The target is a NIPSNAP domain-containing protein from a Verrucomicrobiota bacterium.

Target sequence: MIVATIYYFDAPVEAGFLEFFEKTVNPAAIGSGATVLAYFTTEHSENTFPALPVREGENVFVWFARFNDAAAYERHIAALTQFPRWRDEISKELARCLKRPPEILKLWPTTRSLL

Starting antibody Fv, numbered sequentially along each chain: VH: DVQLQESGPSLVKPSQTLSLTCSVTGDSVSSGLWSWIRKFPGNRLEYMGYVFYRGSTNYNPSLKSRISITRDTSKNQYYLDLNSVTTEDTATYYCANDDFDYWGQGTLVTVSA VL: DIVLTQSPATLSVTPGNSVSLSCRASQSISNYLHWYQQKSHESPRLLIKAASTRVSGIPSRFSGSGSGTDFTLSINSVETEDFGMYFCQQFNTLPYTFGGGTKLEIK

Computed backbone of the complex, before any changes:
């Protein structure tokens, strides 16, 4: 199971957030059972296919993690929310960075996926 | 190689404001959380609070509205202001990073008339 | 606030012997406890993270154990550079709190 977590910002993603994610958010996620695959920021070129329902102009940081199944993801969320630094510091400071609550996309790789 | 260094006056009179600076090298205060801790005579340590790189703060309730922690990302520094000090605020003051694996050397501040 | 009680207050040991330092929490803090060493005129040095994880560069003679309310720092074959103060610190609940310390001194 692949989970994409999408963060939205009011301004282009700043270097300070990238460091905060890499030094603090990512280790907490890994320590709580996530296998972090990759993370990305918005590339702001115009969409080449304008009929697509994409959110042009959004400032996004997205990261992808693998879990064995939905139960493993729920255990990860439980462990993360019980971790005091996440509960009391990291999640609160993360929320203050964001334009809105994170969006979560749960995905299953297809049979020919490289994941 | 992260280094933190406290600076400021070593003597402050009662009722005044204690003001300290933490200078950071090898890391940037434009990311992460940055803390102040103090050690009283008799070896009692107290966590005072932190400032987040975006300016938000979290303070020990025991210090209530007396404490202010701020930062200046252009100078790579963050600051402690403690208002209305008494002799009970005499302590060695430390700055530290968010994982507490890097601490400053500490600066002794004495509050006396 | 969570109270951390360290015992003994002072521990005298001959170099080469092993010791255990105790930290007891007033309520369960799971494994969310750090151990620090502080020598005279120095800043605290983080030794053990989250009850049992030794910090990189810390000698293997240091180890931590415990969970819940009872925690132990063990030093096998104490060396002369190990003398000083040892503090525990909980990070389960804000405000973070520290123990009163144990002084490790030469017998």

Every structure here is modelled, and every verdict on binding is a prediction from those models, not a measurement.

## Heavy-chain F52H, light-chain F91K

Heavy-chain F52 rests against the target's F20, E93 and C97, and light-chain F91 against its R85. Can the more polar F52H and F91K take over?

The variant badly underperforms its parent, the starting design, in silico. No reliable binding pose emerges. Lost aromatic packing is a plausible cause, though either mutation could be responsible.

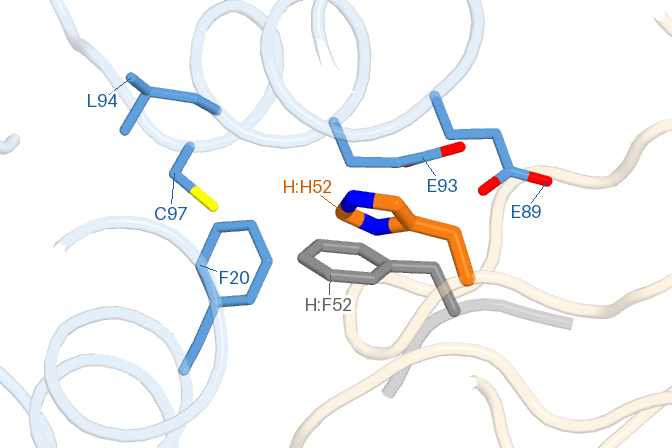
Heavy-chain F52H overlaid on the parent's pose, with the old side chain gray, the new one orange, and target residues including F20, E93 and C97 blue. Only one of the repeated predictions is pictured each time, with dashes for its possible hydrogen bonds; a bond that most other predictions lack is treated as absent in the text.

## Light-chain F91V and Y96L

Light-chain F91 contacts target R85, while light-chain Y96 lies against target E89 and hydrogen-bonds to it. What do the aliphatic substitutions F91V and Y96L do?

In silico, the pair underperforms by a wide margin. The antibody finds no convincing placement, perhaps because it loses two rings and a hydrogen-bonding hydroxyl at once.

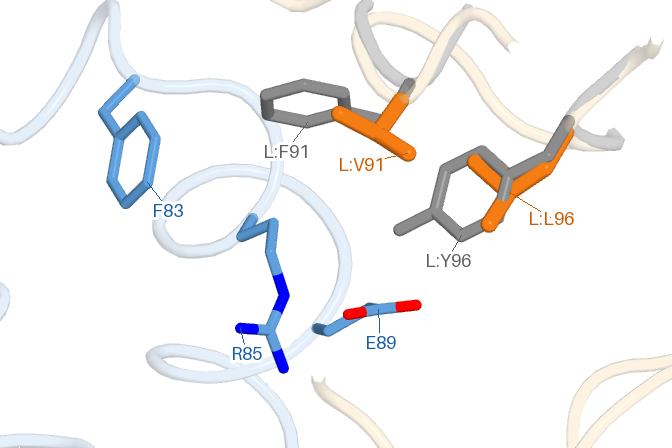
Light-chain F91V and Y96L overlaid on the parent's pose, beside target F83, R85 and E89.

## Heavy-chain Y53N, light-chain Y32R

Heavy-chain Y53 covers the target's G16 and F20 and hydrogen-bonds to its F17 backbone. Light-chain Y32 meets target F83 and P84. How do Y53N and Y32R fare?

They underperform severely in silico, leaving the pose uncertain. Asparagine may lack the reach, and arginine may suit a nonpolar patch poorly, but the effects cannot be separated.

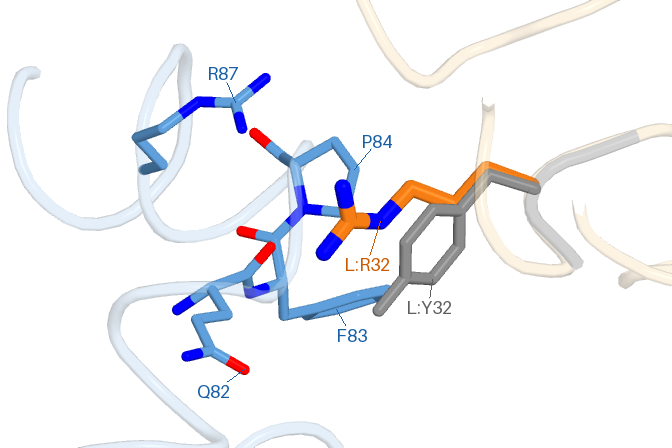
Light-chain Y32R overlaid on the parent's pose, near target F83, P84 and R87.

## Heavy-chain D98L

In CDR-H3, heavy-chain D98 hydrogen-bonds to target R85 through its backbone. What happens when D98L removes the charge?

The variant matches the parent in silico and is not kept. Leucine makes no lasting target contact, and heavy-chain S31 trades hydrogen bonds to the target's G16 and F20 backbone for one to E19. The acid appears dispensable here.

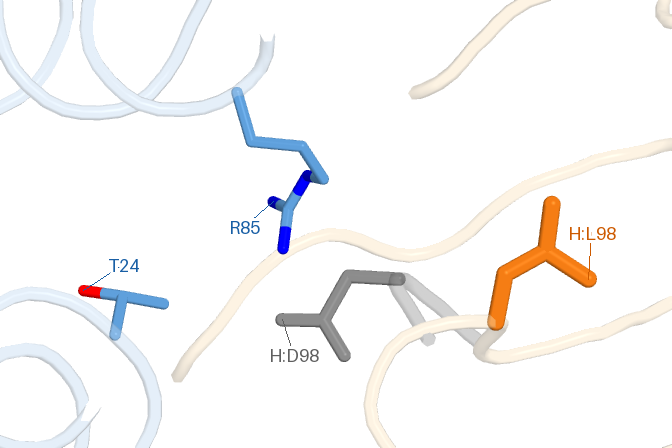
Heavy-chain D98L with target T24 and R85.

## Light-chain T93E

Light-chain T93, in CDR-L3, only grazes target R87. Does T93E gain anything by placing an acid nearby?

It ties with the parent in silico and is set aside. The glutamate merely brushes target P84, R87 and D88, forming no salt bridge, while heavy-chain D98 loses its backbone hydrogen bond to target R85.

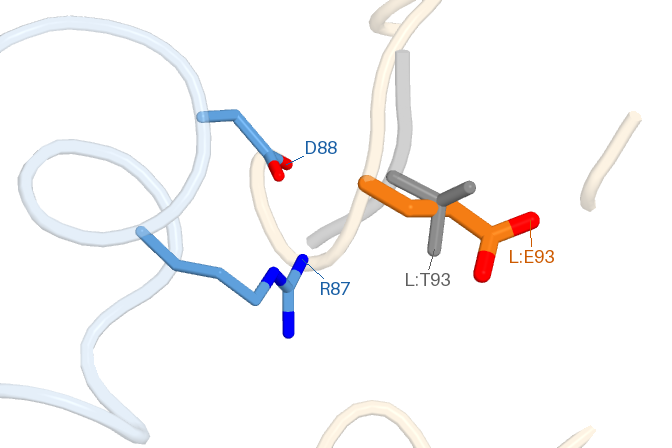
Light-chain T93E with target R87 and D88.

## Heavy-chain F52Y and D98T

Heavy-chain F52Y adds a hydroxyl to the ring lying on target F20, E93 and C97, and heavy-chain D98T alters the residue whose backbone bonds to target R85. How does the interface respond?

The variant falls far short of the parent in silico, with no dependable pose. Since position 98 tolerates leucine, crowding by the new tyrosine is the likelier explanation, although threonine is untested alone.

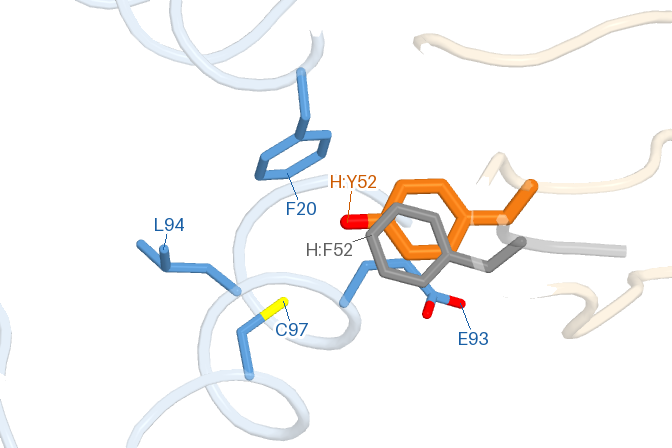
Heavy-chain F52Y among target F20, E93, L94 and C97.

## Heavy-chain F52M and D98G

What about more flexible residues, heavy-chain F52M and D98G, at those same contacts with the target's F20 patch and R85?

This combination also underperforms heavily in silico and cannot be placed with confidence. Methionine may be a poor stand-in for a flat ring, glycine may loosen CDR-H3, or both.

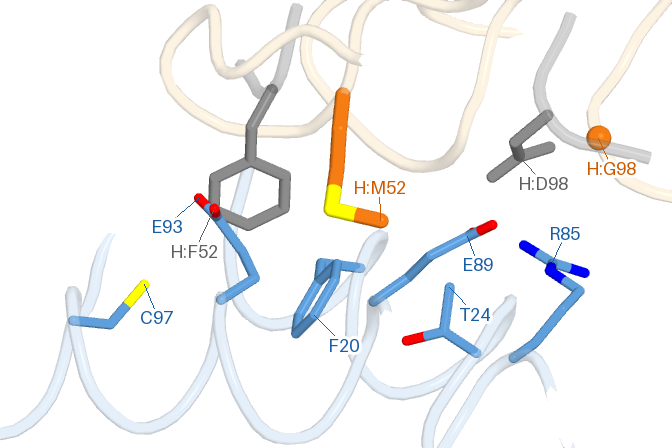
Heavy-chain F52M and D98G with target residues including F20, R85, E93 and C97.

## Heavy-chain F100Q, light-chain T93E

Heavy-chain F100, in CDR-H3, has no consistent target contact, and light-chain T93 just reaches target R87. What comes of pairing F100Q with T93E?

The variant outperforms the starting design in silico and becomes the parent. The pose shifts, and light-chain E93 settles against target P84, while heavy-chain Q100 still lacks a steady contact. Heavy-chain Y50 gains a hydrogen bond to target E89, and heavy-chain Y53 packs against target F17. Heavy-chain S31 again swaps its bonds to the target backbone for one to E19, and heavy-chain D27 loses its salt bridge with target K23.

Because T93E alone is neutral, F100Q probably contributes, alone or jointly, by changing how the antibody sits.

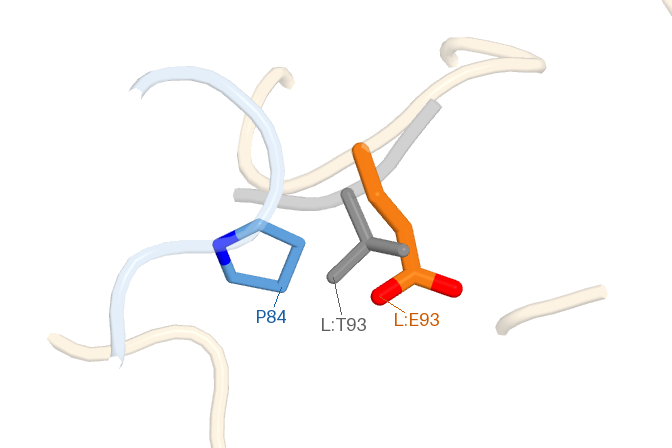
Light-chain T93E beside target P84, with the earlier antibody overlaid on the new pose.

## Heavy-chain Y53H and R54W

Heavy-chain Y53 now hydrogen-bonds to the target's E14 and contacts its G16, F17 and C97. Heavy-chain R54 forms a salt bridge with that E14 and also touches C97. Do Y53H and R54W suit this corner?

They underperform the parent sharply in silico, and no clear pose remains. Tryptophan cannot keep the salt bridge, and histidine may cover too little surface.

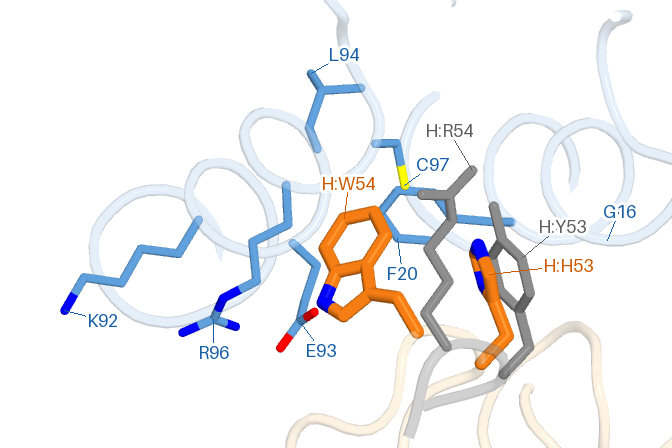
Heavy-chain Y53H and R54W overlaid on the parent's pose, near target G16, F20, R96 and C97.

## Heavy-chain S30T

Heavy-chain S30, in CDR-H1, skims target G16. Does the extra methyl of S30T matter?

The result is a draw in silico, so the parent stays. Threonine touches G16 just as lightly, suggesting a peripheral position, and heavy-chain S31 loses its hydrogen bond to target E19.

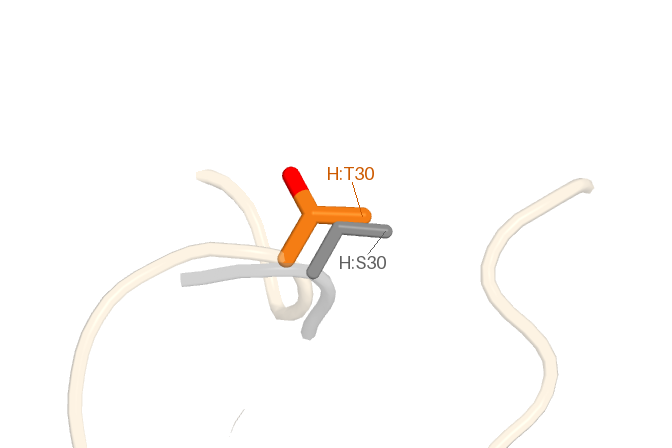
Heavy-chain S30T, with no target residue close enough to draw.

## Heavy-chain G32F, light-chain Y32F

Heavy-chain G32 scarcely reaches target G16, while light-chain Y32 leans on target F83. What if heavy-chain G32F adds a ring and light-chain Y32F removes a hydroxyl?

The variant runs level with the parent in silico and is dropped. Heavy-chain F32 spreads over target E19, F20, K23 and T24, and light-chain F32 keeps its hold on target F83. However, heavy-chain S31 loses its bond to target E19 and heavy-chain F52 leaves target C97, which may cancel the gains.

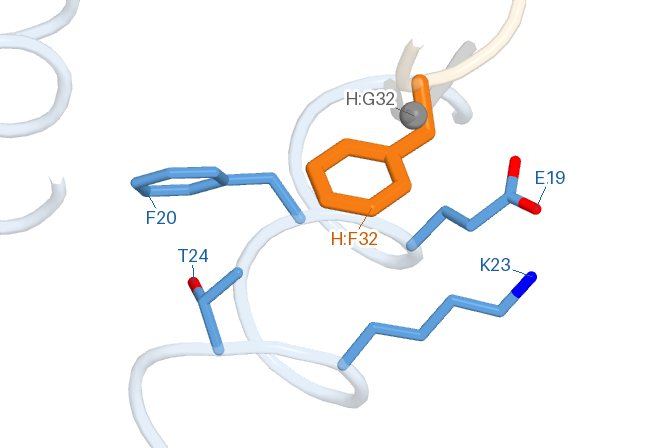
Heavy-chain G32F with target E19, F20, K23 and T24.

## Heavy-chain R54H

Heavy-chain R54, in CDR-H2, pairs with target E14 and rests on target C97. Can R54H fill that role?

This single mutation underperforms drastically in silico, yielding no trustworthy pose. Histidine is shorter and mostly uncharged, so losing the salt bridge is the likely cause, consistent with the variant containing R54W.

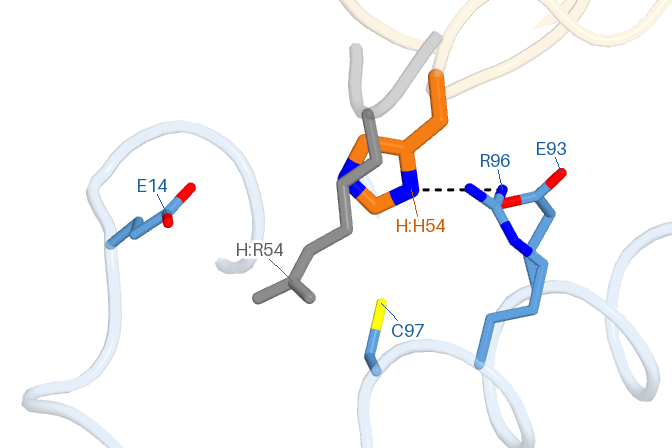
Heavy-chain R54H with target E14, E93, R96 and C97.

## Heavy-chain Y50R, light-chain N31Y

Heavy-chain Y50 hydrogen-bonds to target E89, whereas light-chain N31 has no regular partner on the target. How does Y50R, a positive charge facing acids, perform alongside N31Y?

In silico it greatly underperforms the parent, and the pose is unresolved. Arginine may fit the tyrosine's space poorly despite its complementary charge, though N31Y could also be responsible.

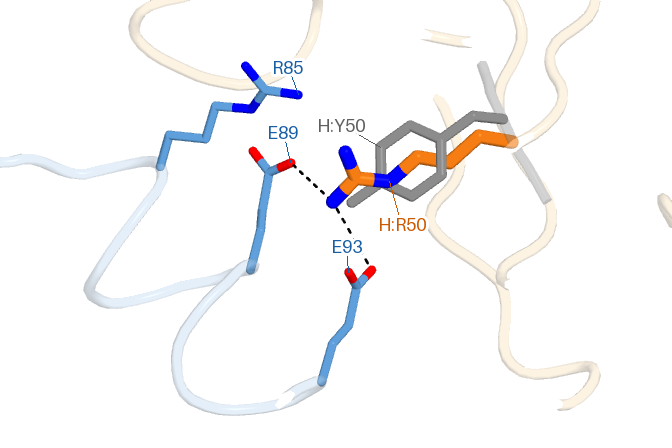
Heavy-chain Y50R with target R85, E89 and E93.

## Heavy-chain L33F

Heavy-chain L33, in CDR-H1, makes only glancing contact with target T24 and R85. What does the bulkier L33F do?

It outperforms the parent in silico and is carried forward. The pose shifts, with the ring lying against target R85, E89 and I90. Heavy-chain D27 regains its salt bridge with target K23 and escapes the like charge of target E19. Heavy-chain S30 and S31 hydrogen-bond to target E19 and K23, respectively.

Heavy-chain F52 gives up target C97, and heavy-chain Y53 its packing on target F17. The new ring probably compensates by filling space that leucine leaves open.

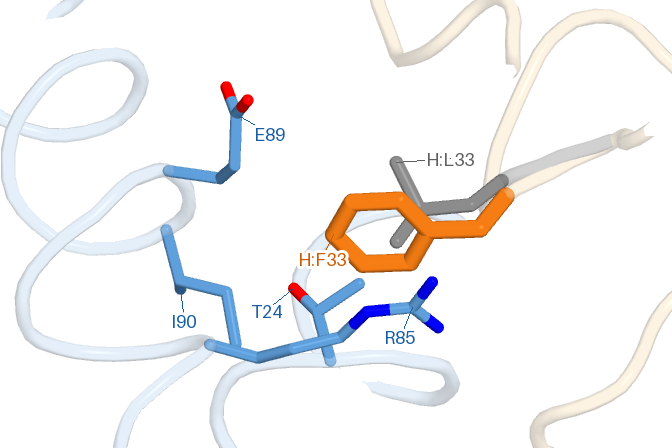
Heavy-chain L33F with target T24, R85, E89 and I90, the earlier antibody overlaid on the new pose.

## Heavy-chain V29I

Heavy-chain V29 sits in CDR-H1 without persistent target contact. Does V29I, one carbon larger, make a difference?

The variant underperforms its parent dramatically in silico and has no credible pose. Target contacts do not explain this, but valine may support the loop's shape from within.

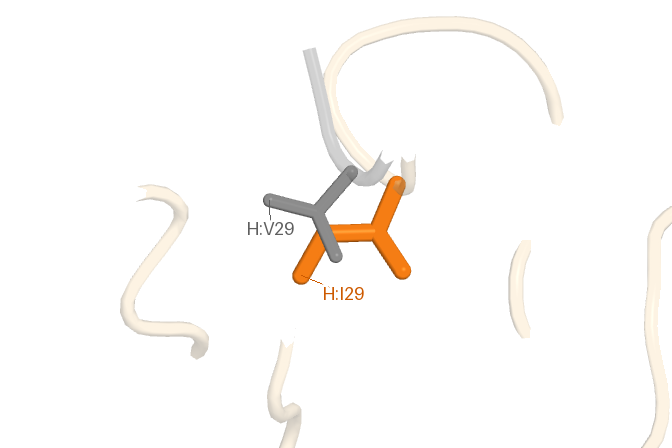
Heavy-chain V29I, with no target residue near enough to show.

## Heavy-chain D98L, light-chain N31K

In the current parent, heavy-chain D98 forms a salt bridge with target R85, and light-chain N31 has no stable target contact. What follows from D98L with N31K?

Together they outperform the parent by a large margin in silico, and both are kept. Neither new side chain steadily touches the target. Heavy-chain S31 packs against target G16 and bonds to its backbone, while the bonds from heavy-chain S30 and S31 to target E19 and K23 disappear. Heavy-chain F33 leaves target R85, and heavy-chain D27 again nears target E19.

These contacts do not readily explain the gain. D98L is neutral in the starting design and N31K is never tested alone, so neither can take sole credit.

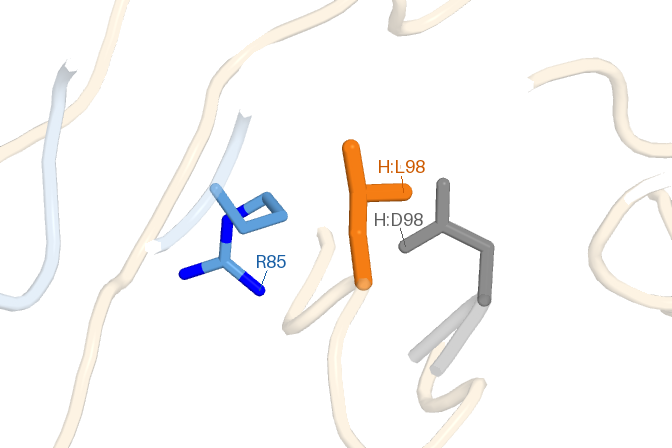
Heavy-chain D98L beside target R85.

## What the predictions favor

The best design combines heavy-chain L33F, D98L and F100Q with light-chain N31K and T93E. It far outperforms the start in silico, with a confidently modelled interface.

Final sequence: VH: DVQLQESGPSLVKPSQTLSLTCSVTGDSVSSGFWSWIRKFPGNRLEYMGYVFYRGSTNYNPSLKSRISITRDTSKNQYYLDLNSVTTEDTATYYCANLDQDYWGQGTLVTVSA VL: DIVLTQSPATLSVTPGNSVSLSCRASQSISKYLHWYQQKSHESPRLLIKAASTRVSGIPSRFSGSGSGTDFTLSINSVETEDFGMYFCQQFNELPYTFGGGTKLEIK

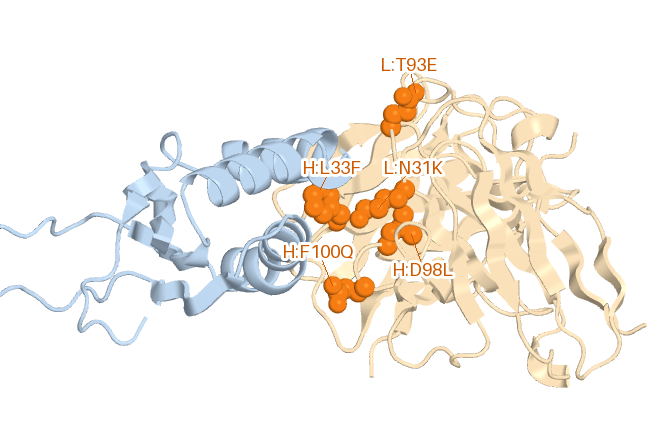
The whole final complex, with the target pale blue, the antibody pale orange, and side chains that differ from the start as orange spheres.

The predictions favor aromatic rings across the target's helices. Heavy-chain F33, Y50, F52 and Y53 together cover target G16, F20, E89, E93 and C97. Light-chain Y32 and F91 meet target F83, and light-chain Y96 hydrogen-bonds to target E89. Among these rings, only the benefit of heavy-chain F33 is isolated by a single mutation.

Around that core, the models favor complementary charges, most clearly heavy-chain R54 opposite target E14. Heavy-chain D27 and D99 pair with target K23 and R85, and the small heavy-chain S31 bonds to the target backbone, though these positions are never varied. The retained mutations at heavy-chain 98 and 100 and light-chain 31 and 93 are favored in pairs and may act largely indirectly, although heavy-chain Q100 ends up against target K23.

The predictions argue against replacing heavy-chain R54 or F52, enlarging heavy-chain V29, or trading interface rings for smaller or charged side chains, with the caveat that those rings are only ever replaced alongside another mutation.